The target is NusB, a bacterial transcription antitermination protein, here from an unclassified member of the Betaproteobacteria.

Target sequence: MRSPRRRAREFALQGLYQWQMTGADAGEVLRNLAELEGHGAADGAFLEAEIAGVIGEAAGLRVLLEPLADRKWAEVSPVEKAILLMGAWEIVHAPQVPYRVAINEAIELAKRFGGIDGHKYVNGILDRIAAAVRPEEVAAGRTAERKPRKAEKEKAARVPPHKVQA

Its site is mostly helical. It includes the stretch from Arg7 to Thr22, flanked by residues around Leu36, Pro78 and Phe113. The binder is an 87-residue minibinder that faces this surface with two helices.

Starting binder sequence: GTEGLTPDERELYLLKEAREAYKAAMVWAKADVADYKKRLADDPGMDGDDRAMTEAFIRVIKKYMKIIPINLRQTIREIAEAEARLA

All structures and binding outcomes here are computed, and none is measured. Each variant is built on the best design so far and compared with it, and edits always refer to binder residues.

Engineered into the starting design, Asp35Glu is predicted to preserve binding. The position lies in the binder's first helix, and neither acid keeps a lasting contact with the target. The extra methylene apparently finds no partner, and the edit is not kept.

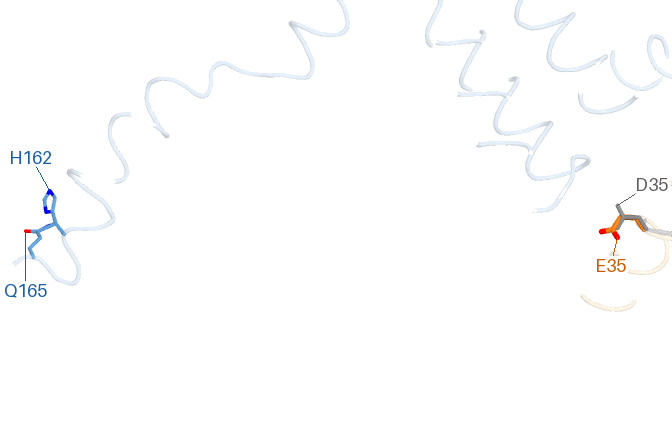
Asp35Glu near target His162 and Gln165, with the old side chain in gray, the new one in orange and target residues in blue. Only one of the repeated predictions is pictured each time, with dashes for its possible hydrogen bonds; the text counts only contacts that most of the models share.

Predicted binding after Asp43Asn is on par with that of the starting design. This edit removes a negative charge from a binder loop. The position does not engage the target consistently in either form, which probably explains the indifference. Asp43 stays.

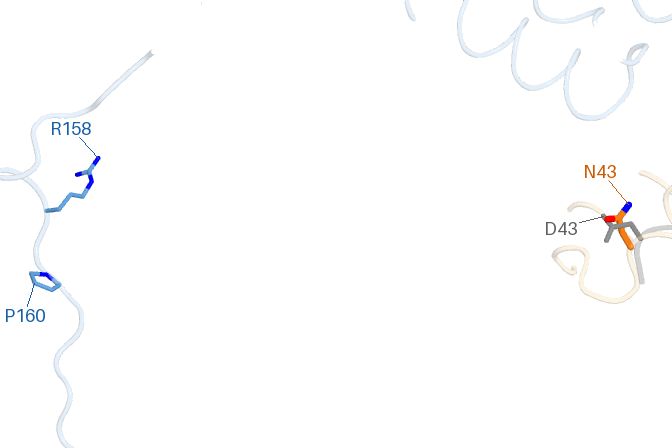
Asp43Asn with target Arg158 and Pro160.

For the Asp35Thr variant, predicted binding persists essentially unchanged. Threonine, like both acids at this position, has no regular partner on the target. Elsewhere, binder Val60 loses touch with target Leu36 at no evident cost. The starting design remains the reference.

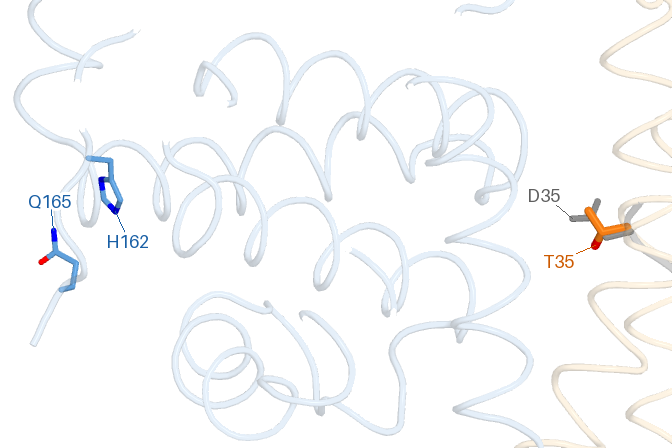
Asp35Thr with target His162 and Gln165.

Introduced together, Asp50Ile/Tyr64Arg loosen modelled binding. Both positions are in the second helix. Asp50 forms salt bridges with target Arg2 and Arg112, whereas isoleucine has no charge and only grazes them. Arg64 still lies against target Gln18 and Thr22 but lacks the tyrosine's hydrogen bond to Gln18. Either loss could be responsible, and the pair is set aside.

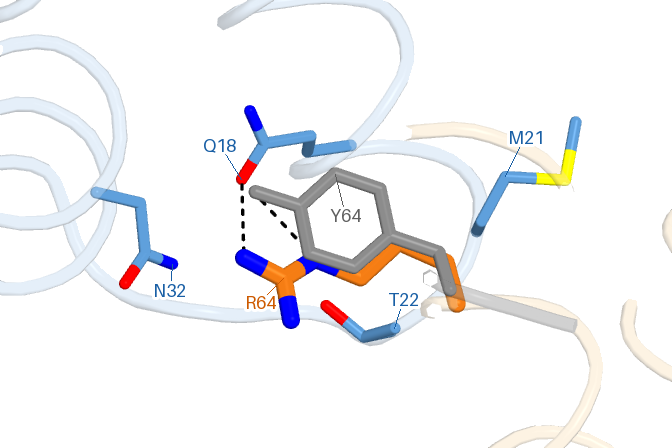
Tyr64Arg with target Gln18, Met21, Thr22 and Asn32.

Binding after Leu14Glu/Ala56Met is predicted to be better than that of the starting design. Position 14, in the first helix, stays out of the interface. In the second helix, Ala56 scarcely reaches target Gln14, while methionine settles against Phe11, Gln14, Leu36 and Glu37. A long, flexible, nonpolar side chain suits such a partly hydrophobic patch. It is the likelier source of the gain, although the two edits are not separated. The gain comes even though binder Asp49 now sits near the like charge of target Glu10. Both edits are carried forward.

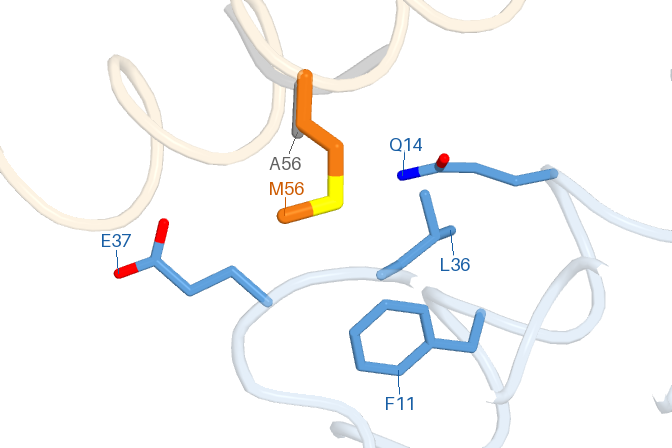
Ala56Met with target Phe11, Gln14, Leu36 and Glu37.

For the Asp32Trp variant, predicted binding deteriorates sharply. Asp32, in the first helix, rests against target Tyr17 and hydrogen-bonds to it. Tryptophan gives up that partner and lies against target Val79, Gly114 and Gly115. Contacts also shift far from the edit, with binder Tyr22 leaving target Thr22, which suggests that the bulky ring disturbs the overall fit. Asp32 is retained.

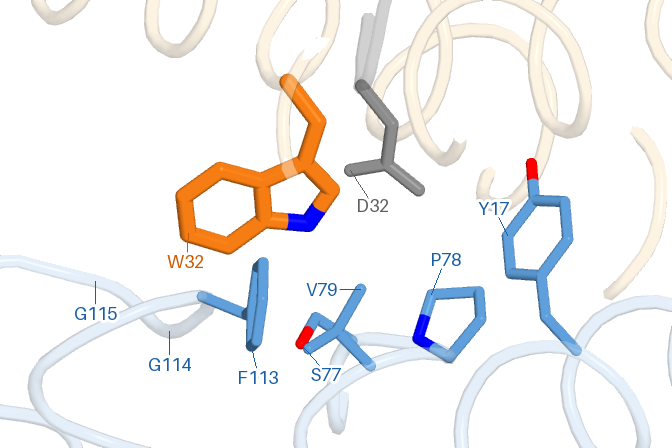
Asp32Trp with target Tyr17, Val79, Gly114, Gly115 and neighbouring residues.

Built into the best design so far, Trp28Gly/Tyr36Phe are expected to weaken binding. Both lie in the first helix. Trp28 covers target Val76, Ser77 and Pro78, whereas glycine only brushes Tyr17 and Pro78 and also tends to destabilize helices. Phe36 keeps the tyrosine's contact with target Phe113 but has no hydroxyl to bond with its backbone. Each edit removes something, so the cost cannot be assigned to one. Neither is kept.

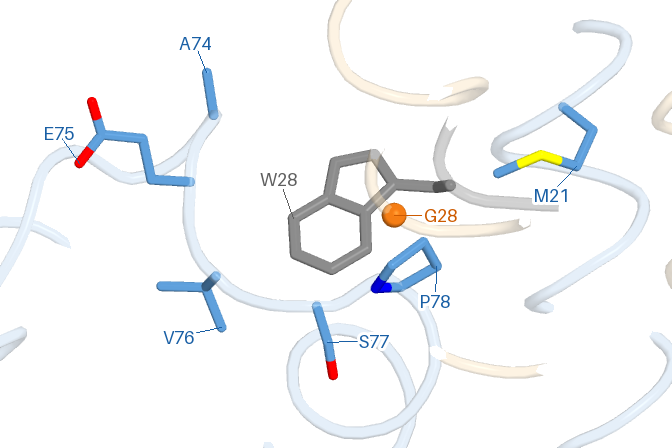
Trp28Gly with target Val76, Ser77, Pro78 and neighbouring residues.

Computed binding after Ala25Thr/Asn71Gln is worse than that of the best design so far. In the first helix, threonine touches target Met21 just as alanine does, though its branched side chain is less suited to a helix. In the second, Asn71 hydrogen-bonds to the backbone of target Thr22, and the longer glutamine hardly meets that residue. The lost bond is a plausible cause, but it is not tested alone. The pair is dropped.

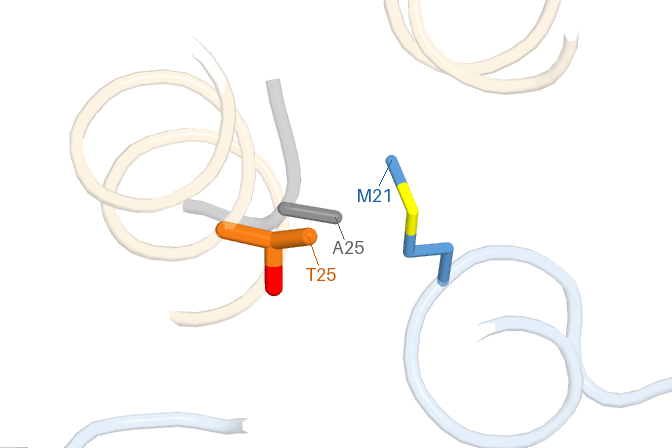
Ala25Thr with target Met21.

For the Phe57Leu variant, binding is predicted to fall steeply. From the second helix, Phe57 nestles among target Gln14, Tyr17, Val79 and Phe113. Leucine keeps Gln14 and Phe113 but no longer reaches Tyr17 or Val79. Hydrophobic character alone seems insufficient, and this partly aromatic pocket probably needs the breadth of a ring. Phe57 stays.

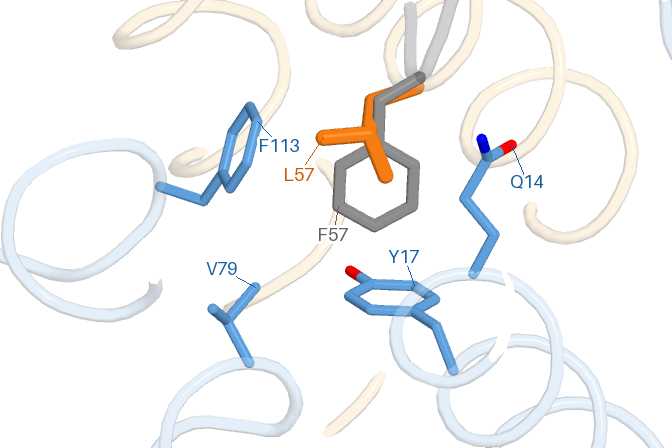
Phe57Leu with target Gln14, Tyr17, Val79 and Phe113.

Placed in the best design so far, Met56His loosens predicted binding. Histidine holds on to target Leu36 but loses methionine's contacts with Phe11, Gln14 and Glu37. Its rigid, polar ring seems unable to follow the surface as the flexible chain does. This single edit supports the idea that Met56 contributes in its own right, and methionine remains.

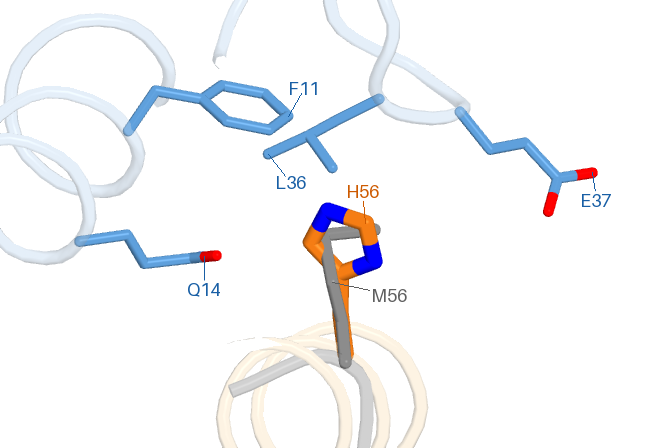
Met56His with target Phe11, Gln14, Leu36 and Glu37.

Modelled binding after Tyr36Arg is far worse than that of the best design so far. Arginine still hydrogen-bonds to the backbone of target Phe113, but the tyrosine ring's close fit against that residue is gone. The hydrogen bond alone therefore appears inadequate. The earlier variant with Phe36 kept the ring without the bond, but its second edit prevents a clean comparison. Tyrosine, which offers both, is retained.

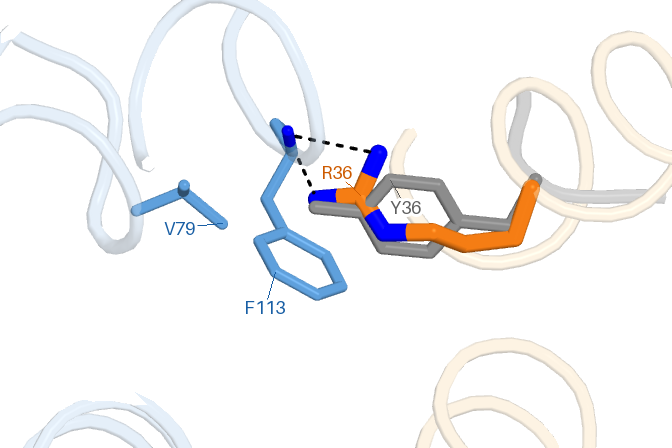
Tyr36Arg with target Val79 and Phe113.

For the Asp32Leu variant, predicted binding stays about the same. Leucine exchanges the aspartate's interactions with target Tyr17 for a nonpolar contact with Val79. Elsewhere, binder Glu17 gains a salt bridge to target Arg62, while binder Tyr22 and Asn71 let go of target Thr22. Leucine and tryptophan both abandon Tyr17, so that loss alone cannot explain tryptophan's penalty, and bulk is the likelier cause. With no advantage, the edit is not adopted.

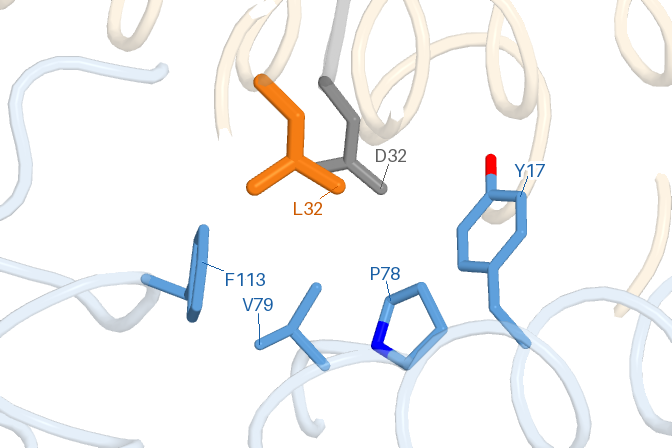
Asp32Leu with target Tyr17, Pro78, Val79 and Phe113.

Engineered into the best design so far, Tyr64Asp tightens predicted binding. Aspartate preserves the hydrogen bond to target Gln18 and the contacts with Gln18 and Thr22, and it adds Met21. Binder Asp47, in a loop, also regains a salt bridge with target Arg2. A short hydrogen-bond acceptor may let the helix sit more snugly than a large ring does. The edit is carried forward.

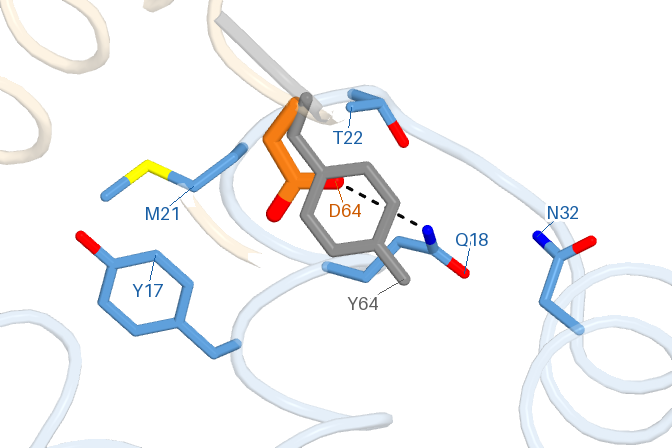
Tyr64Asp with target Tyr17, Gln18, Met21, Thr22 and Asn32.

Binding after Ala25Trp/Trp28Leu is predicted to be much worse than that of the best design so far. Where alanine touches only target Met21, Trp25 also meets Tyr17, Gln20 and Pro78, and hydrogen-bonds to Tyr17. Leu28 keeps target Ser77 and Pro78 but loses Val76. Binder Asp32 parts from target Tyr17, and binder Tyr22 from target Thr22. The relocated ring may gain its contacts by displacing others, though the smaller residue at 28 could also matter. Both edits are discarded.

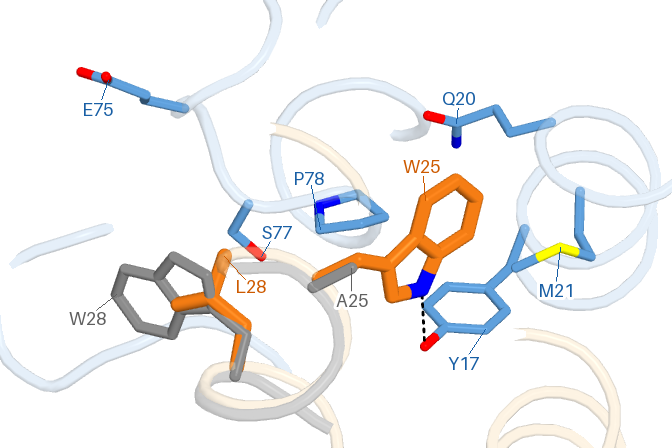
Trp28Leu and Ala25Trp, with the old binder laid onto the new pose, beside target Tyr17, Gln20, Met21, Ser77 and Pro78.

For the Ala25Leu/Asp64Glu variant, modelled binding deteriorates. Leucine, like alanine, meets only target Met21. Glutamate stays against target Gln18 and Met21, but loses both the hydrogen bond to Gln18 and the contact with Thr22. Binder Tyr22, Trp28 and Asp47 each lose a contact too. Added length at either position may push the partners out of register, and the pair is not kept.

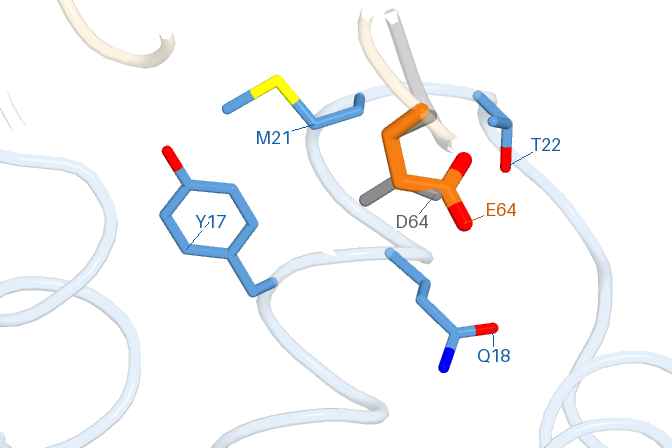
Asp64Glu with target Tyr17, Gln18, Met21 and Thr22.

The best design overall carries Leu14Glu/Ala56Met/Tyr64Asp. It is predicted to bind far better than the starting design, and its interface is modelled with confidence.

Final binder sequence: GTEGLTPDERELYELKEAREAYKAAMVWAKADVADYKKRLADDPGMDGDDRAMTEMFIRVIKKDMKIIPINLRQTIREIAEAEARLA

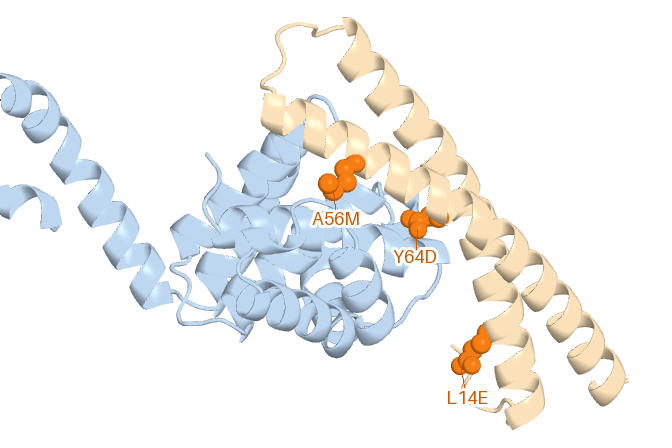
The final complex, with the target in pale blue, the binder in pale orange and side chains that differ from the start as orange spheres.

For this target, the predictions favor aromatic rings at binder positions 57 and 36: phenylalanine among target Tyr17, Val79 and Phe113, and tyrosine against Phe113. They also favor a flexible methionine at 56, reaching target Phe11 and Leu36, and a short aspartate at 64 that bonds to target Gln18.

Evidence from paired edits is less certain, but it supports keeping binder Ala25 small, Trp28 over target Pro78, Asp50 between target Arg2 and Arg112, and Asn71 at the backbone of target Thr22. Binder position 32 accepts aspartate or leucine, and the edits tried at 35 and 43 make little difference. The predictions argue against tryptophan at 32, histidine at 56, and giving up the rings at 36 or 57.